# Fitting an Antibody Fv to Translation Initiation Factor 1A

Target, translation initiation factor 1A: MEIEEIRIRYPEKDEVIGIVEEKLGGAHFRVACTDGKVRLCRIPGAKKRDLWIDLDMVVLVKPWELQPDERGDIVMKYNEQQVRELKRKKLLD
Starting antibody Fv, VH and VL: VH: EVQLLESGGRLVQPGGSLTLSCAASGFTVSKHRMSWLRQAPGKGLEWVSGIYRTRNPPYYAASVKGRFTISRDNSKNTLYLQMNSLTADDTAVYYCAKGSSSDDVGSSFDYWGQGTLVTVSS VL: DIQMTQSPSTLSASVGDRVNITCRASQSVEDFLAWYQQKPGKAPKFLMYKGSTLHTGVPSRFSGSGSGTEFTLTISSLQPDDFATYYCQHSLGTKSTFGQGTKVEIK

Predicted starting complex, target first:
Amino acid sequence: MEIEEIRIRYPEKDEVIGIVEEKLGGAHFRVACTDGKVRLCRIPGAKKRDLWIDLDMVVLVKPWELQPDERGDIVMKYNEQQVRELKRKKLLD
Amino acid sequence: EVQLLESGGRLVQPGGSLTLSCAASGFTVSKHRMSWLRQAPGKGLEWVSGIYRTRNPPYYAASVKGRFTISRDNSKNTLYLQMNSLTADDTAVYYCAKGSSSDDVGSSFDYWGQGTLVTVSS
Amino acid sequence: DIQMTQSPSTLSASVGDRVNITCRASQSVEDFLAWYQQKPGKAPKFLMYKGSTLHTGVPSRFSGSGSGTEFTLTISSLQPDDFATYYCQHSLGTKSTFGQGTKVEIK
Repeated sequence: MEIEEIRIRYPEKDEVIGIVEEKLGGAHFRVACTDGKVRLCRIPGAKKRDLWIDLDMVVLVKPWELQPDERGDIVMKYNEQQVRELKRKKLLD
Repeated sequence: EVQLLESGGRLVQPGGSLTLSCAASGFTVSKHRMSWLRQAPGKGLEWVSGIYRTRNPPYYAASVKGRFTISRDNSKNTLYLQMNSLTADDTAVYYCAKGSSSDDVGSSFDYWGQGTLVTVSS
Repeated sequence: DIQMTQSPSTLSASVGDRVNITCRASQSVEDFLAWYQQKPGKAPKFLMYKGSTLHTGVPSRFSGSGSGTEFTLTISSLQPDDFATYYCQHSLGTKSTFGQGTKVEIK
């Protein structure tokens, strides 16, 4: 059994936290982001098999360069413990 | 069973204001994306405004932005549309609609109310 | 904004006919396309999504095909209950856009 550390990947300058608002199919999700923007996001092909996303999950989004307010990639999801820490640090409401 | 019942449509003068209501039953309004849509007499469907499940701001079609406000009262399980500065172009049957909540449906609308008629005329 | 254009605007058909309705998007909507059926004086009914997946309770004579910018709704054998107006809607963007509608009338 591997002990998962409590370390949290915080958003870099070009990343934003969001909550999955809708499942759109085809590894596409509408994500309500903490910067007030709602983005059509995808799971990049390299991560499709390993990243299961469902409604209300908290995810890390990297907005696309060309349509950064409208589109993004889902980088990872946060587990329940990580979500509690994000809320404690007021990075998530 | 999911039901949506719009009310409040009536005849108003240009420049007037009106609030529409949509009473929902069989589901919890705050757990779904909700929208208002409209259909002018003899015309097609036009999306008007939406409100998310989450706390993100409501969003609007360009034709109504700044004049219309969508809101909901979770204690009454009711969606509202406040309409200001009405013009003849706003004459339509107004529908409230529930966003689809299932996997793989996208941003579609799985349940609609019966509609309420708003007529803007001198 | 993505514009949706349906063809034909009106279609006359008899019971038993095979009917095709086309929806074209001004930009790719991938497979995020929904179809609705509307009868006079009634609200639209959700018919199918993702271009081809039937909503619960929709008869199997309805089918859909296409992706990207061109989609087709097919009714394999038209029934009396199918005379209605049909709308396509892209479900990709944050703001929904509908086609102008296709009215299927009795010949």

The site is mostly β-strand. It mixes nonpolar residues (Ile19, Val20, Leu24, Ala32, Val38, Leu40) with acids (Glu21, Glu22, Asp56) and bases (Lys23, Arg30, Lys37, Arg71). Antibody residues carry a VH or VL label, or follow one in the same sentence or step, and the remaining residues belong to the target. Numbering runs sequentially along each chain, not by an antibody scheme. Structures and binding outcomes alike are computed, not measured, so experiments could disagree.

Each step modifies the reference, meaning the best design so far.

## Step 1: VH Tyr52Phe, VL Leu92Met

Q: In CDR-H2, VH Tyr52 lies against Glu21 and Val38. In CDR-L3, VL Leu92 covers Leu40, and its backbone hydrogen-bonds to Arg30. Is the Tyr52Phe and Leu92Met variant worth synthesizing if my goal is tighter predicted binding?

A: Yes, likely worth it; binding is predicted to improve, and this becomes the reference. Both new residues keep the old contacts. VL Thr94 now packs on Arg30, while VL Glu30 loses its hydrogen bond to His28. Phenylalanine probably works because the aromatic ring, not the hydroxyl, makes the contact, but the two substitutions are not separated.

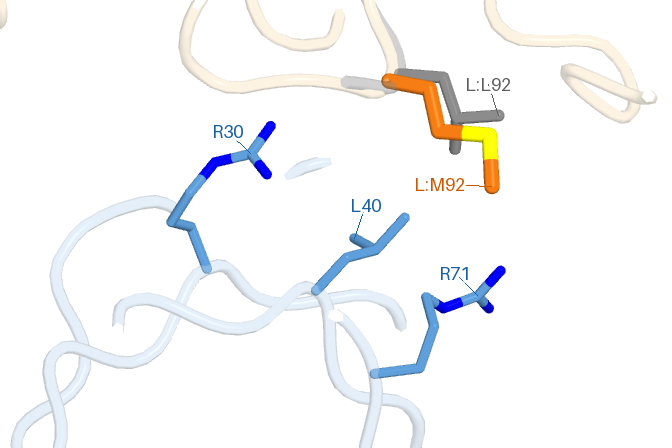
Close-up of VL Leu92Met near target Arg30, Leu40 and Arg71, with the old side chain gray, the new one orange and target residues blue. Each close-up shows one of several predicted models, with close polar atoms joined by dashes; the description keeps to bonds found in a majority of the models.

## Step 2: VH Gly106Pro, Ser107Gly, Asp110His

Q: All three sit in CDR-H3. VH Ser107 hydrogen-bonds to Glu22 and Arg30, Gly106 only grazes Leu24, and Asp110 has no steady contact. Do these substitutions give the binder better predicted affinity than the reference has?

A: No, poorer predicted affinity; the reference stays. Pro106 now packs on Leu24, but Gly107 merely brushes Glu22 and Leu24, and His110 finds nothing. Glycine has no side chain to replace serine's polar contacts, a likely cost, though not an isolated one.

## Step 3: VH Arg55Phe, Pro57Phe, Ser100Asp

Q: VH Arg55 and Pro57 in CDR-H2 and Ser100 in CDR-H3 all lack steady target contacts in the reference. Any predicted binding benefit from replacing them this way?

A: Yes, a predicted benefit, and the variant becomes the reference. Phe55 covers Ile19, Ala32 and Cys33; Phe57 covers Gly36 and Val38; Asp100 still touches nothing steadily. VH Asp103 gives up its packing on Lys23. The likely gain is aromatic surface laid over a largely nonpolar patch.

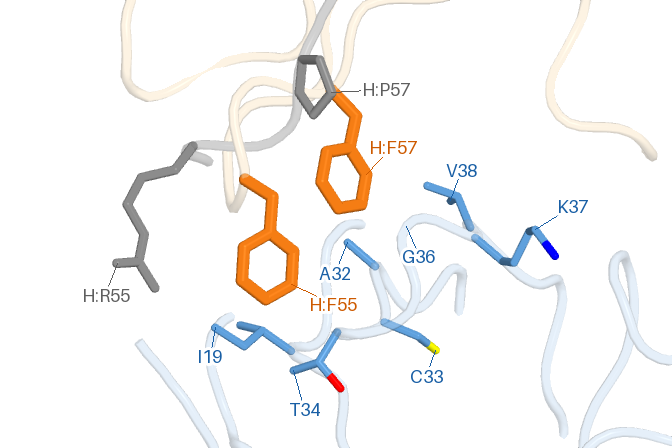
Close-up of VH Arg55Phe and Pro57Phe near target Ile19, Ala32, Cys33, Thr34, Gly36, Lys37 and Val38.

## Step 4: VH Ser102Ala, VH Asp104Glu, VL Phe32Ser

Q: In CDR-H3, VH Ser102 lightly touches Leu55, and the Asp104 side chain hydrogen-bonds to the backbone of Gly25. In CDR-L1, VL Phe32 packs against Leu24, His28 and Leu40. Does this trio hurt the binder's predicted binding?

A: Yes, it is predicted to hurt binding badly, so the reference stays. The model gives no dependable placement for the variant, so no new contacts can be read. Serine is far smaller and more polar than phenylalanine, which may matter most, but the trio was tried only together.

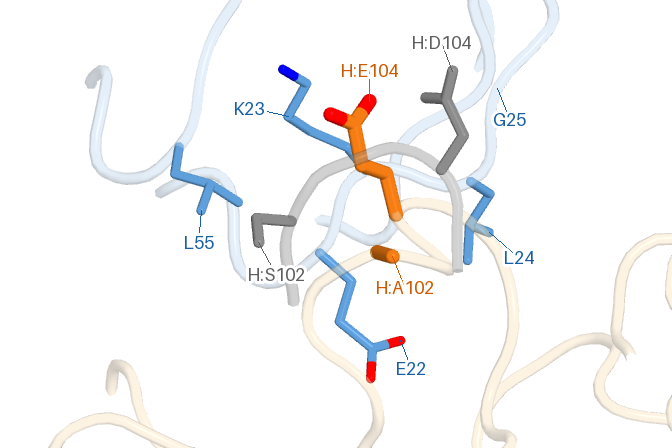
Close-up of VH Asp104Glu and Ser102Ala, laid onto the earlier design's pose, near target Glu22, Lys23, Leu24, Gly25 and Leu55.

## Step 5: VH Phe57Asn, Ser101Pro, Asp104Ile

Q: VH Phe57 covers Gly36 and Val38. The Ser101 side chain hydrogen-bonds to the backbone of Glu21, and the residue also packs on Glu22 and Leu55 and pairs backbone-to-backbone with Lys23. Asp104 holds the backbone of Gly25. Would you kindly tell me whether this variant is a predicted gain or loss for binding, in your view?

A: Seemingly neither; the prediction is a wash, and the reference stays. Asn57 loses steady contact, and Pro101 loses only the side-chain hydrogen bond. Ile104 trades its hydrogen bond for packing on Leu24 and Gly25. That nonpolar contact may offset the losses.

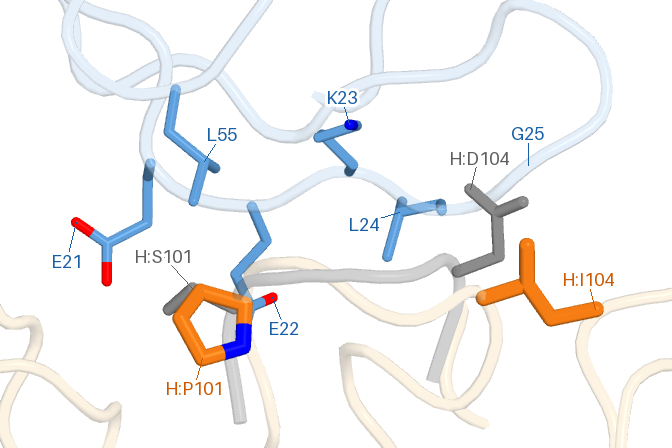
Close-up of VH Ser101Pro and Asp104Ile near target Glu21, Glu22, Lys23, Leu24, Gly25 and Leu55.

## Step 6: VH Phe55His, VH Val105Ile, VL Phe32Leu

Q: VH Phe55 packs on Ile19, Ala32 and Cys33, and VL Phe32 on Leu24, His28 and Leu40. VH Val105, in CDR-H3, just grazes Lys23. Is this a predicted gain-of-affinity set of substitutions?

A: No, it is predicted to reduce affinity; the reference stays. His55 keeps Ile19 and Ala32 and adds a hydrogen bond to the backbone of Ala32, but leaves Cys33. Leu32 keeps only Leu40, and Ile105 has no steady contact. The probable cost is lost nonpolar aromatic surface, at one phenylalanine or both.

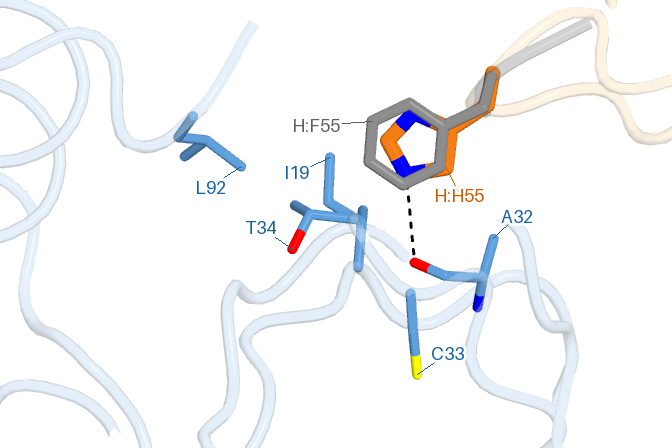
Close-up of VH Phe55His near target Ile19, Ala32, Cys33, Thr34 and Leu92.

## Step 7: VH Thr54Val, Asn56Gly, Gly99Ser

Q: In CDR-H2, VH Thr54 packs on Ile19 and hydrogen-bonds to Glu21 through both backbone and side chain. Asn56, also in CDR-H2, and Gly99, in CDR-H3, have no steady contact. Is this variant worth synthesizing if my goal is tighter predicted binding?

A: Yes, likely worth it; binding is predicted to improve, and this is the new reference. Val54 keeps Ile19 and the backbone hydrogen bond, loses the side-chain one, and adds Ala32. Gly56 and Ser99 still make no steady contact. A small nonpolar side chain probably suits Ile19 and Ala32 better than a polar one.

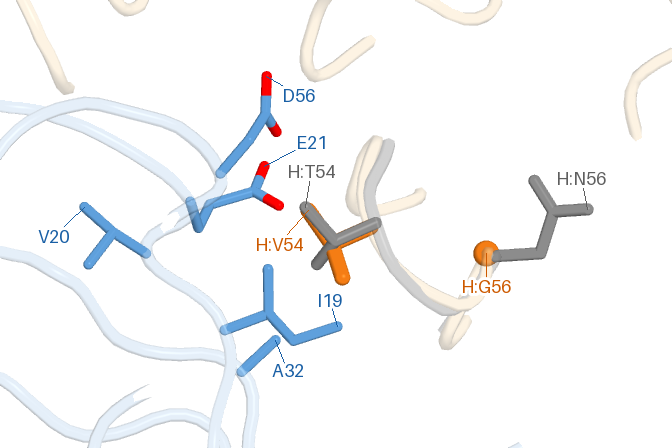
Close-up of VH Thr54Val and Asn56Gly near target Ile19, Val20, Glu21, Ala32 and Asp56.

## Step 8: VH Arg53Gln, Val54Leu, Ser101Ile

Q: VH Arg53, in CDR-H2, forms a salt bridge with Asp56, and its side chain hydrogen-bonds to the backbones of Val20 and Glu21. Val54 packs on Ile19 and Ala32. Ser101 bonds to the backbones of Glu21 and Lys23. Does this variant have better predicted affinity than the reference?

A: No, far poorer affinity is predicted, and the reference stays. The modelled placement is too uncertain to list new contacts. Glutamine carries no charge, so it cannot replace arginine's salt bridge; that is a likely contributor among three.

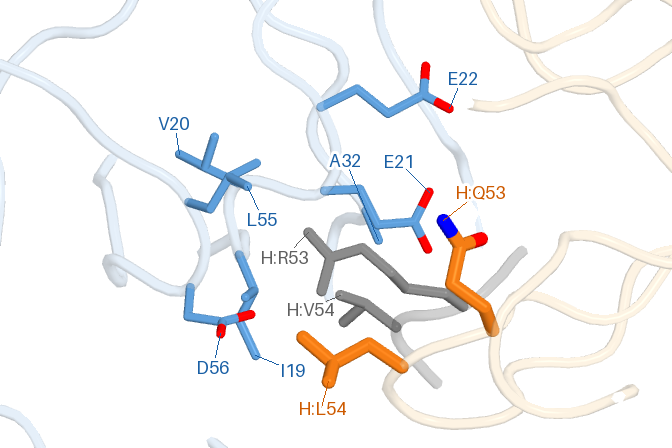
Close-up of VH Arg53Gln and Val54Leu near target Ile19, Val20, Glu21, Glu22, Ala32, Leu55 and Asp56.

## Step 9: VH Arg53Ser, Phe55Gln, Asp104Thr

Q: VH Arg53 still bridges to Asp56 and holds the Val20 and Glu21 backbones. Phe55 packs on Ile19 and Ala32, while Asp104 now only brushes Leu24 and Gly25. Any predicted binding benefit from this set?

A: None. It's a predicted liability, and a large one; the reference stays. Again no trustworthy arrangement emerges. Serine is short and uncharged, so losing the Asp56 salt bridge is a plausible cause, with Phe55Gln a possible partner.

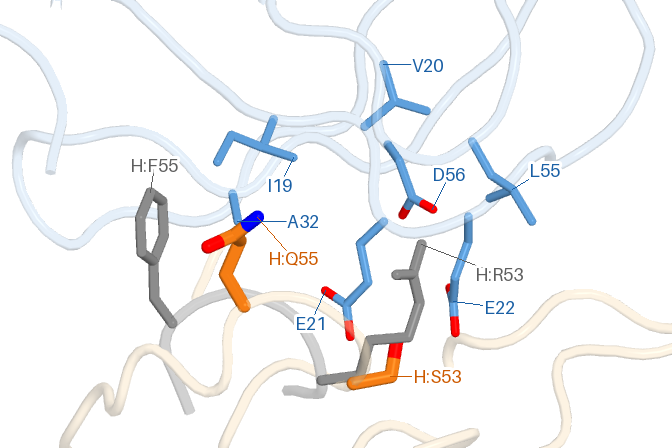
Close-up of VH Arg53Ser and Phe55Gln near target Ile19, Val20, Glu21, Glu22, Ala32, Leu55 and Asp56.

## Step 10: VH Val54Trp, Gly106His

Q: VH Val54 packs on Ile19 and Ala32 and hydrogen-bonds to Glu21 through its backbone. Gly106 lightly touches Glu22, Lys23 and Leu24. Does this pair hurt the binder's predicted binding?

A: Yes, severely, by prediction; the reference stays. Yet Trp54 keeps Ile19 and the backbone bond and gains packing and a hydrogen bond with Asp56, losing only Ala32, and His106 packs on Leu24. These contacts do not explain the drop. Excess bulk at either position is a possible reason.

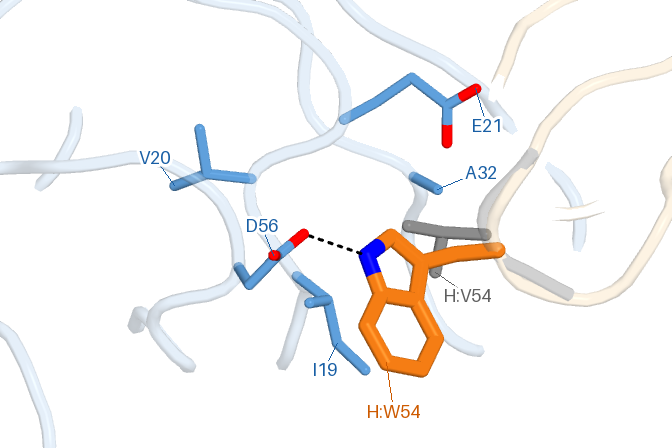
Close-up of VH Val54Trp near target Ile19, Val20, Glu21, Ala32 and Asp56.

## Step 11: VH Ser107Glu, VL Ser91Asn, VL Ser96Thr

Q: VH Ser107 hydrogen-bonds to Glu22 and Arg30. In CDR-L3, the backbone of VL Ser91 bonds to Arg30, and Ser96 has no steady contact. Would you kindly tell me whether this variant is a predicted gain or loss for binding, in your view?

A: Seemingly neither; binding is predicted to be about equal, and the reference stays. Glu107 swaps its hydrogen bonds for packing on Leu24, Asn91 keeps its backbone bond, and Thr96 remains idle. VH Phe52 regains packing on Arg30, which may help balance the loss.

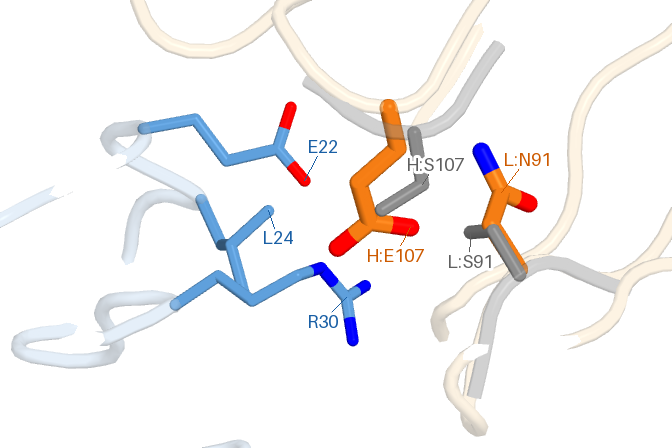
Close-up of VH Ser107Glu and VL Ser91Asn near target Glu22, Leu24 and Arg30.

## Step 12: VH Arg33Ser, Phe57Arg, Ser107Pro

Q: In CDR-H1, VH Arg33 forms a salt bridge with Glu22. Phe57 covers Gly36 and Val38, and Ser107 hydrogen-bonds to Glu22 and Arg30. Is this a predicted gain-of-affinity set?

A: No, a large loss of affinity is predicted, and the reference stays. Ser33 only grazes Glu21. Arg57 hydrogen-bonds to the backbone of Cys33 but leaves Val38, and Pro107 packs on Leu24 without the hydrogen bonds. Three sets of contacts change together, and the model does not show which loss matters most.

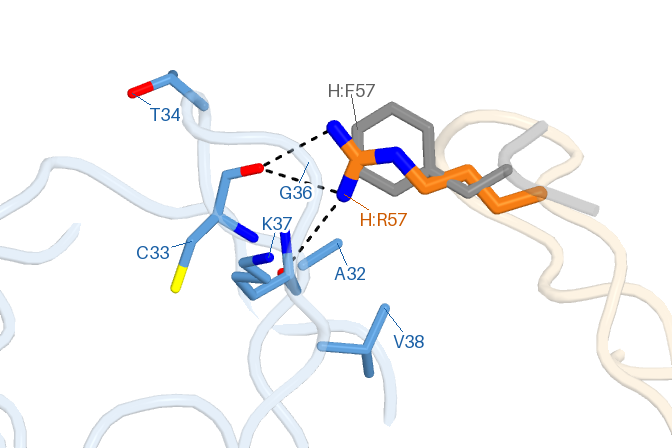
Close-up of VH Phe57Arg near target Ala32, Cys33, Thr34, Gly36, Lys37 and Val38.

## Step 13: VH Arg33His, VH Arg53Ser, VL Met92Trp

Q: VH Arg33 pairs with Glu22, and VH Arg53 with Asp56 and the Val20 and Glu21 backbones. VL Met92 lightly touches Leu40 and Arg71. Is this variant worth synthesizing if my goal is tighter predicted binding?

A: No, it is predicted to bind much worse, and the reference stays. No reliable pose is available to show new contacts. As in step 9, serine at VH 53 cannot supply the charge facing Asp56, a likely but unisolated cause.

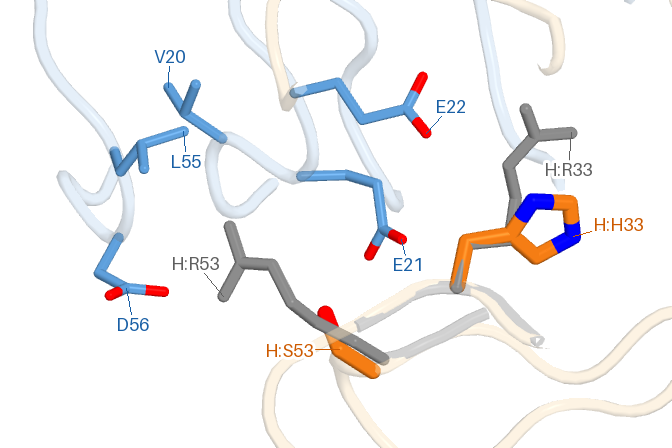
Close-up of VH Arg53Ser and Arg33His, laid onto the earlier design's pose, near target Val20, Glu21, Glu22, Leu55 and Asp56.

## Step 14: VH Arg33Tyr, VH Val105Ser, VL Ser91Asn

Q: VH Arg33 forms its salt bridge with Glu22, Val105 has no steady contact, and the backbone of VL Ser91 bonds to Arg30. Does this trio give the binder better predicted affinity than the reference has?

A: Yes, better affinity is predicted, and the variant becomes the reference. Tyr33 only skims Glu21 and Glu22, Ser105 skims Lys23, and Asn91 keeps its backbone bond. Elsewhere, VH Phe52 packs on Arg30, and VH Tyr59 packs on Val38 and hydrogen-bonds to its backbone. The gain may come through these neighbors, since the substituted residues' own contacts do not explain it.

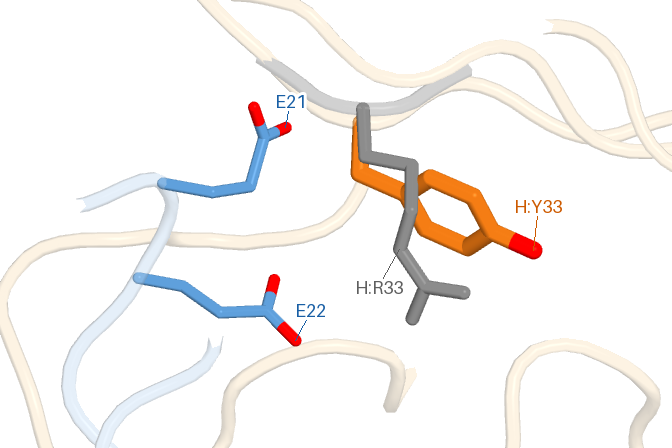
Close-up of VH Arg33Tyr near target Glu21 and Glu22.

## Step 15: VH Phe52Val, Phe55Leu, Ser107Thr

Q: VH Phe52 packs on Glu21, Arg30 and Val38, and Phe55 on Ile19 and Ala32. Ser107 hydrogen-bonds to Glu22 and Arg30. Any predicted binding benefit from this set?

A: None. It's a large predicted liability, and the reference stays. Val52 reaches Glu21 and Ala32 but not Arg30 or Val38. Leu55 keeps its contacts, and Thr107 packs on Arg30 without the hydrogen bonds. VH Val54 also loses its hold on Glu21 and Ala32. Valine's smaller, non-aromatic side chain is a probable contributor.

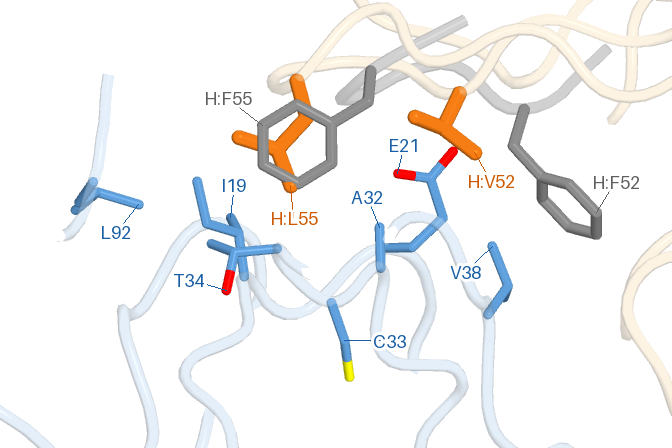
Close-up of VH Phe55Leu and Phe52Val near target Ile19, Glu21, Ala32, Cys33, Thr34, Val38 and Leu92.

## Step 16: VH Val54Thr, Phe55Leu

Q: VH Val54 packs on Ile19, Glu21 and Ala32, with a backbone hydrogen bond to Glu21. Phe55 packs on Ile19 and Ala32. Does this pair hurt the binder's predicted binding?

A: Yes, it is predicted to hurt binding, and the reference stays. Thr54 adds a side-chain hydrogen bond to Glu21 but loses Ala32, while Leu55 keeps both contacts. Threonine's polarity probably suits this nonpolar spot less well, consistent with step 7, though Phe55Leu may share the blame.

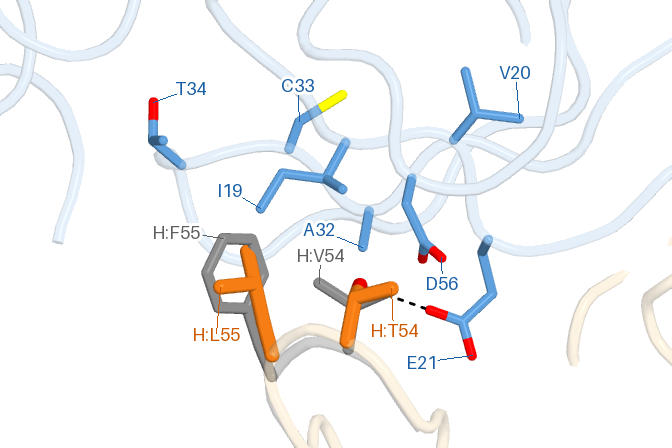
Close-up of VH Val54Thr and Phe55Leu near target Ile19, Val20, Glu21, Ala32, Cys33, Thr34 and Asp56.

## Step 17: VH Tyr33Trp, VH Gly106Ala, VL Gly93Glu

Q: VH Tyr33 skims Glu21 and Glu22, VH Gly106 lightly touches Glu22, Lys23, Leu24 and Arg30, and VL Gly93 grazes Arg30. Would you kindly tell me whether this variant is a predicted gain or loss for binding, in your view?

A: Seemingly a loss, and a large one by prediction; the reference stays. Trp33 skims only Glu21, Ala106 packs on Leu24, and Glu93 still just grazes Arg30. Nearby, VH Ser107 loses its hydrogen bond to Arg30, and Ser101 its packing on Leu55. Added bulk may disturb CDR-H3, though the source is not isolated.

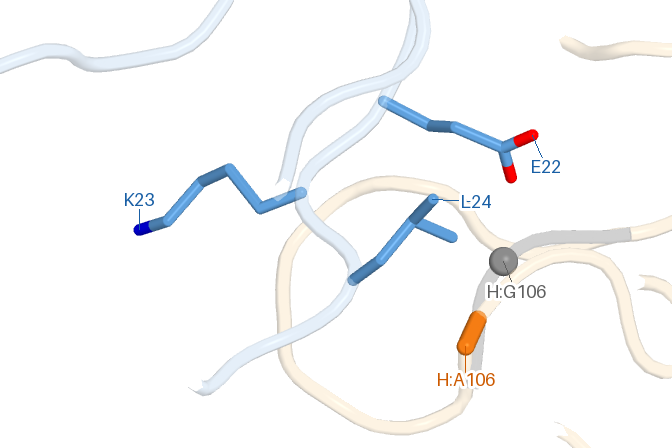
Close-up of VH Gly106Ala near target Glu22, Lys23 and Leu24.

## Step 18: VH Phe55Ile, Ser102Asp, Ser107Arg

Q: VH Phe55 packs on Ile19 and Ala32, Ser102 skims Lys23 and Leu55, and Ser107 hydrogen-bonds to Glu22 and Arg30. Is this a predicted gain-of-affinity set?

A: No, it is predicted to reduce affinity greatly, and the reference stays. The model settles on no clear placement, so new contacts are unknown. Isoleucine lacks phenylalanine's aromatic ring, a plausible part of the loss.

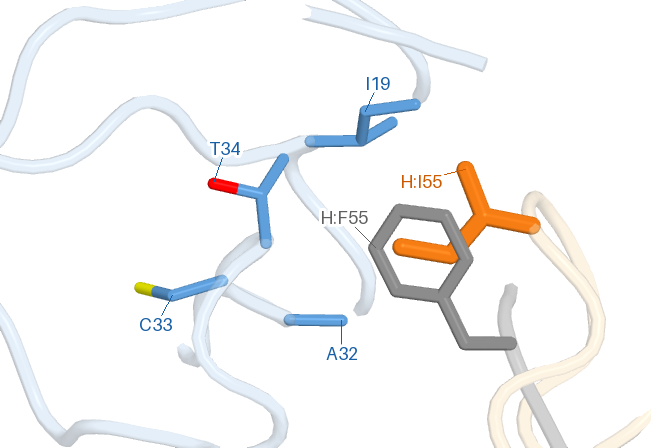
Close-up of VH Phe55Ile near target Ile19, Ala32, Cys33 and Thr34.

## The best design

The variant from step 14 remains the best, with predicted binding far better than the start.

Final antibody Fv, VH and VL: VH: EVQLLESGGRLVQPGGSLTLSCAASGFTVSKHYMSWLRQAPGKGLEWVSGIFRVFGFPYYAASVKGRFTISRDNSKNTLYLQMNSLTADDTAVYYCAKSDSSDDSGSSFDYWGQGTLVTVSS VL: DIQMTQSPSTLSASVGDRVNITCRASQSVEDFLAWYQQKPGKAPKFLMYKGSTLHTGVPSRFSGSGSGTEFTLTISSLQPDDFATYYCQHNMGTKSTFGQGTKVEIK

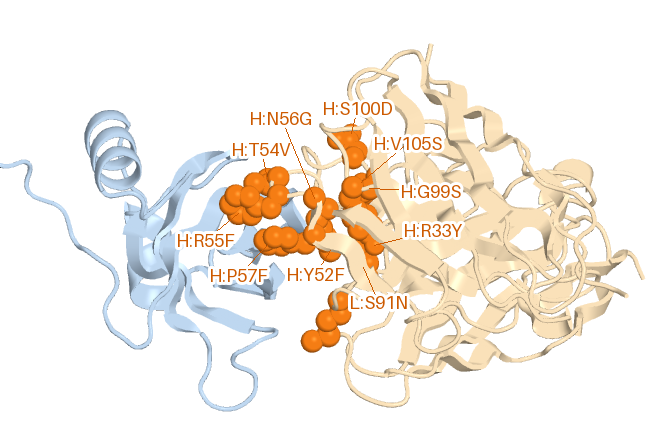
The whole final complex, with the target pale blue, the binder pale orange and the side chains that differ from the start shown as orange spheres.

## What this target wants from a binder

The predictions favor a CDR-H2 that combines one positive charge with nonpolar surface. VH 53 should stay arginine, facing Asp56 and the Val20 and Glu21 backbones: every set that replaced it with glutamine or serine fell far behind. VH 54 favors a small nonpolar residue. Valine arrived in an improving set, while leucine, tryptophan and threonine all came in losing ones.

Aromatic residues suit VH 52 and 55. Every set replacing Phe55 lost, whether with histidine, glutamine, leucine or isoleucine, though always alongside other substitutions. Phe57 adds cover over Gly36 and Val38 but looks less critical, since asparagine appeared in a neutral set.

In CDR-H3, glycine is the safest choice at VH 106, as proline, histidine and alanine all came in losing sets. Small, polar serine is favored at VH 107; only glutamate there escaped a loss. In CDR-H1, tyrosine at VH 33 looks better than arginine, even without the salt bridge to Glu22, while serine, histidine and tryptophan appeared in losing sets.

On VL, Phe32 should stay large and aromatic against Leu24, His28 and Leu40. The backbone around VL 91 and 92 holds Arg30, so asparagine is tolerated at 91.

Above all, the predictions favor keeping Arg53 and the aromatic residues, and avoiding added bulk at VH 54 and 106. Substitutions were tested in groups, so these remain leanings, not proofs.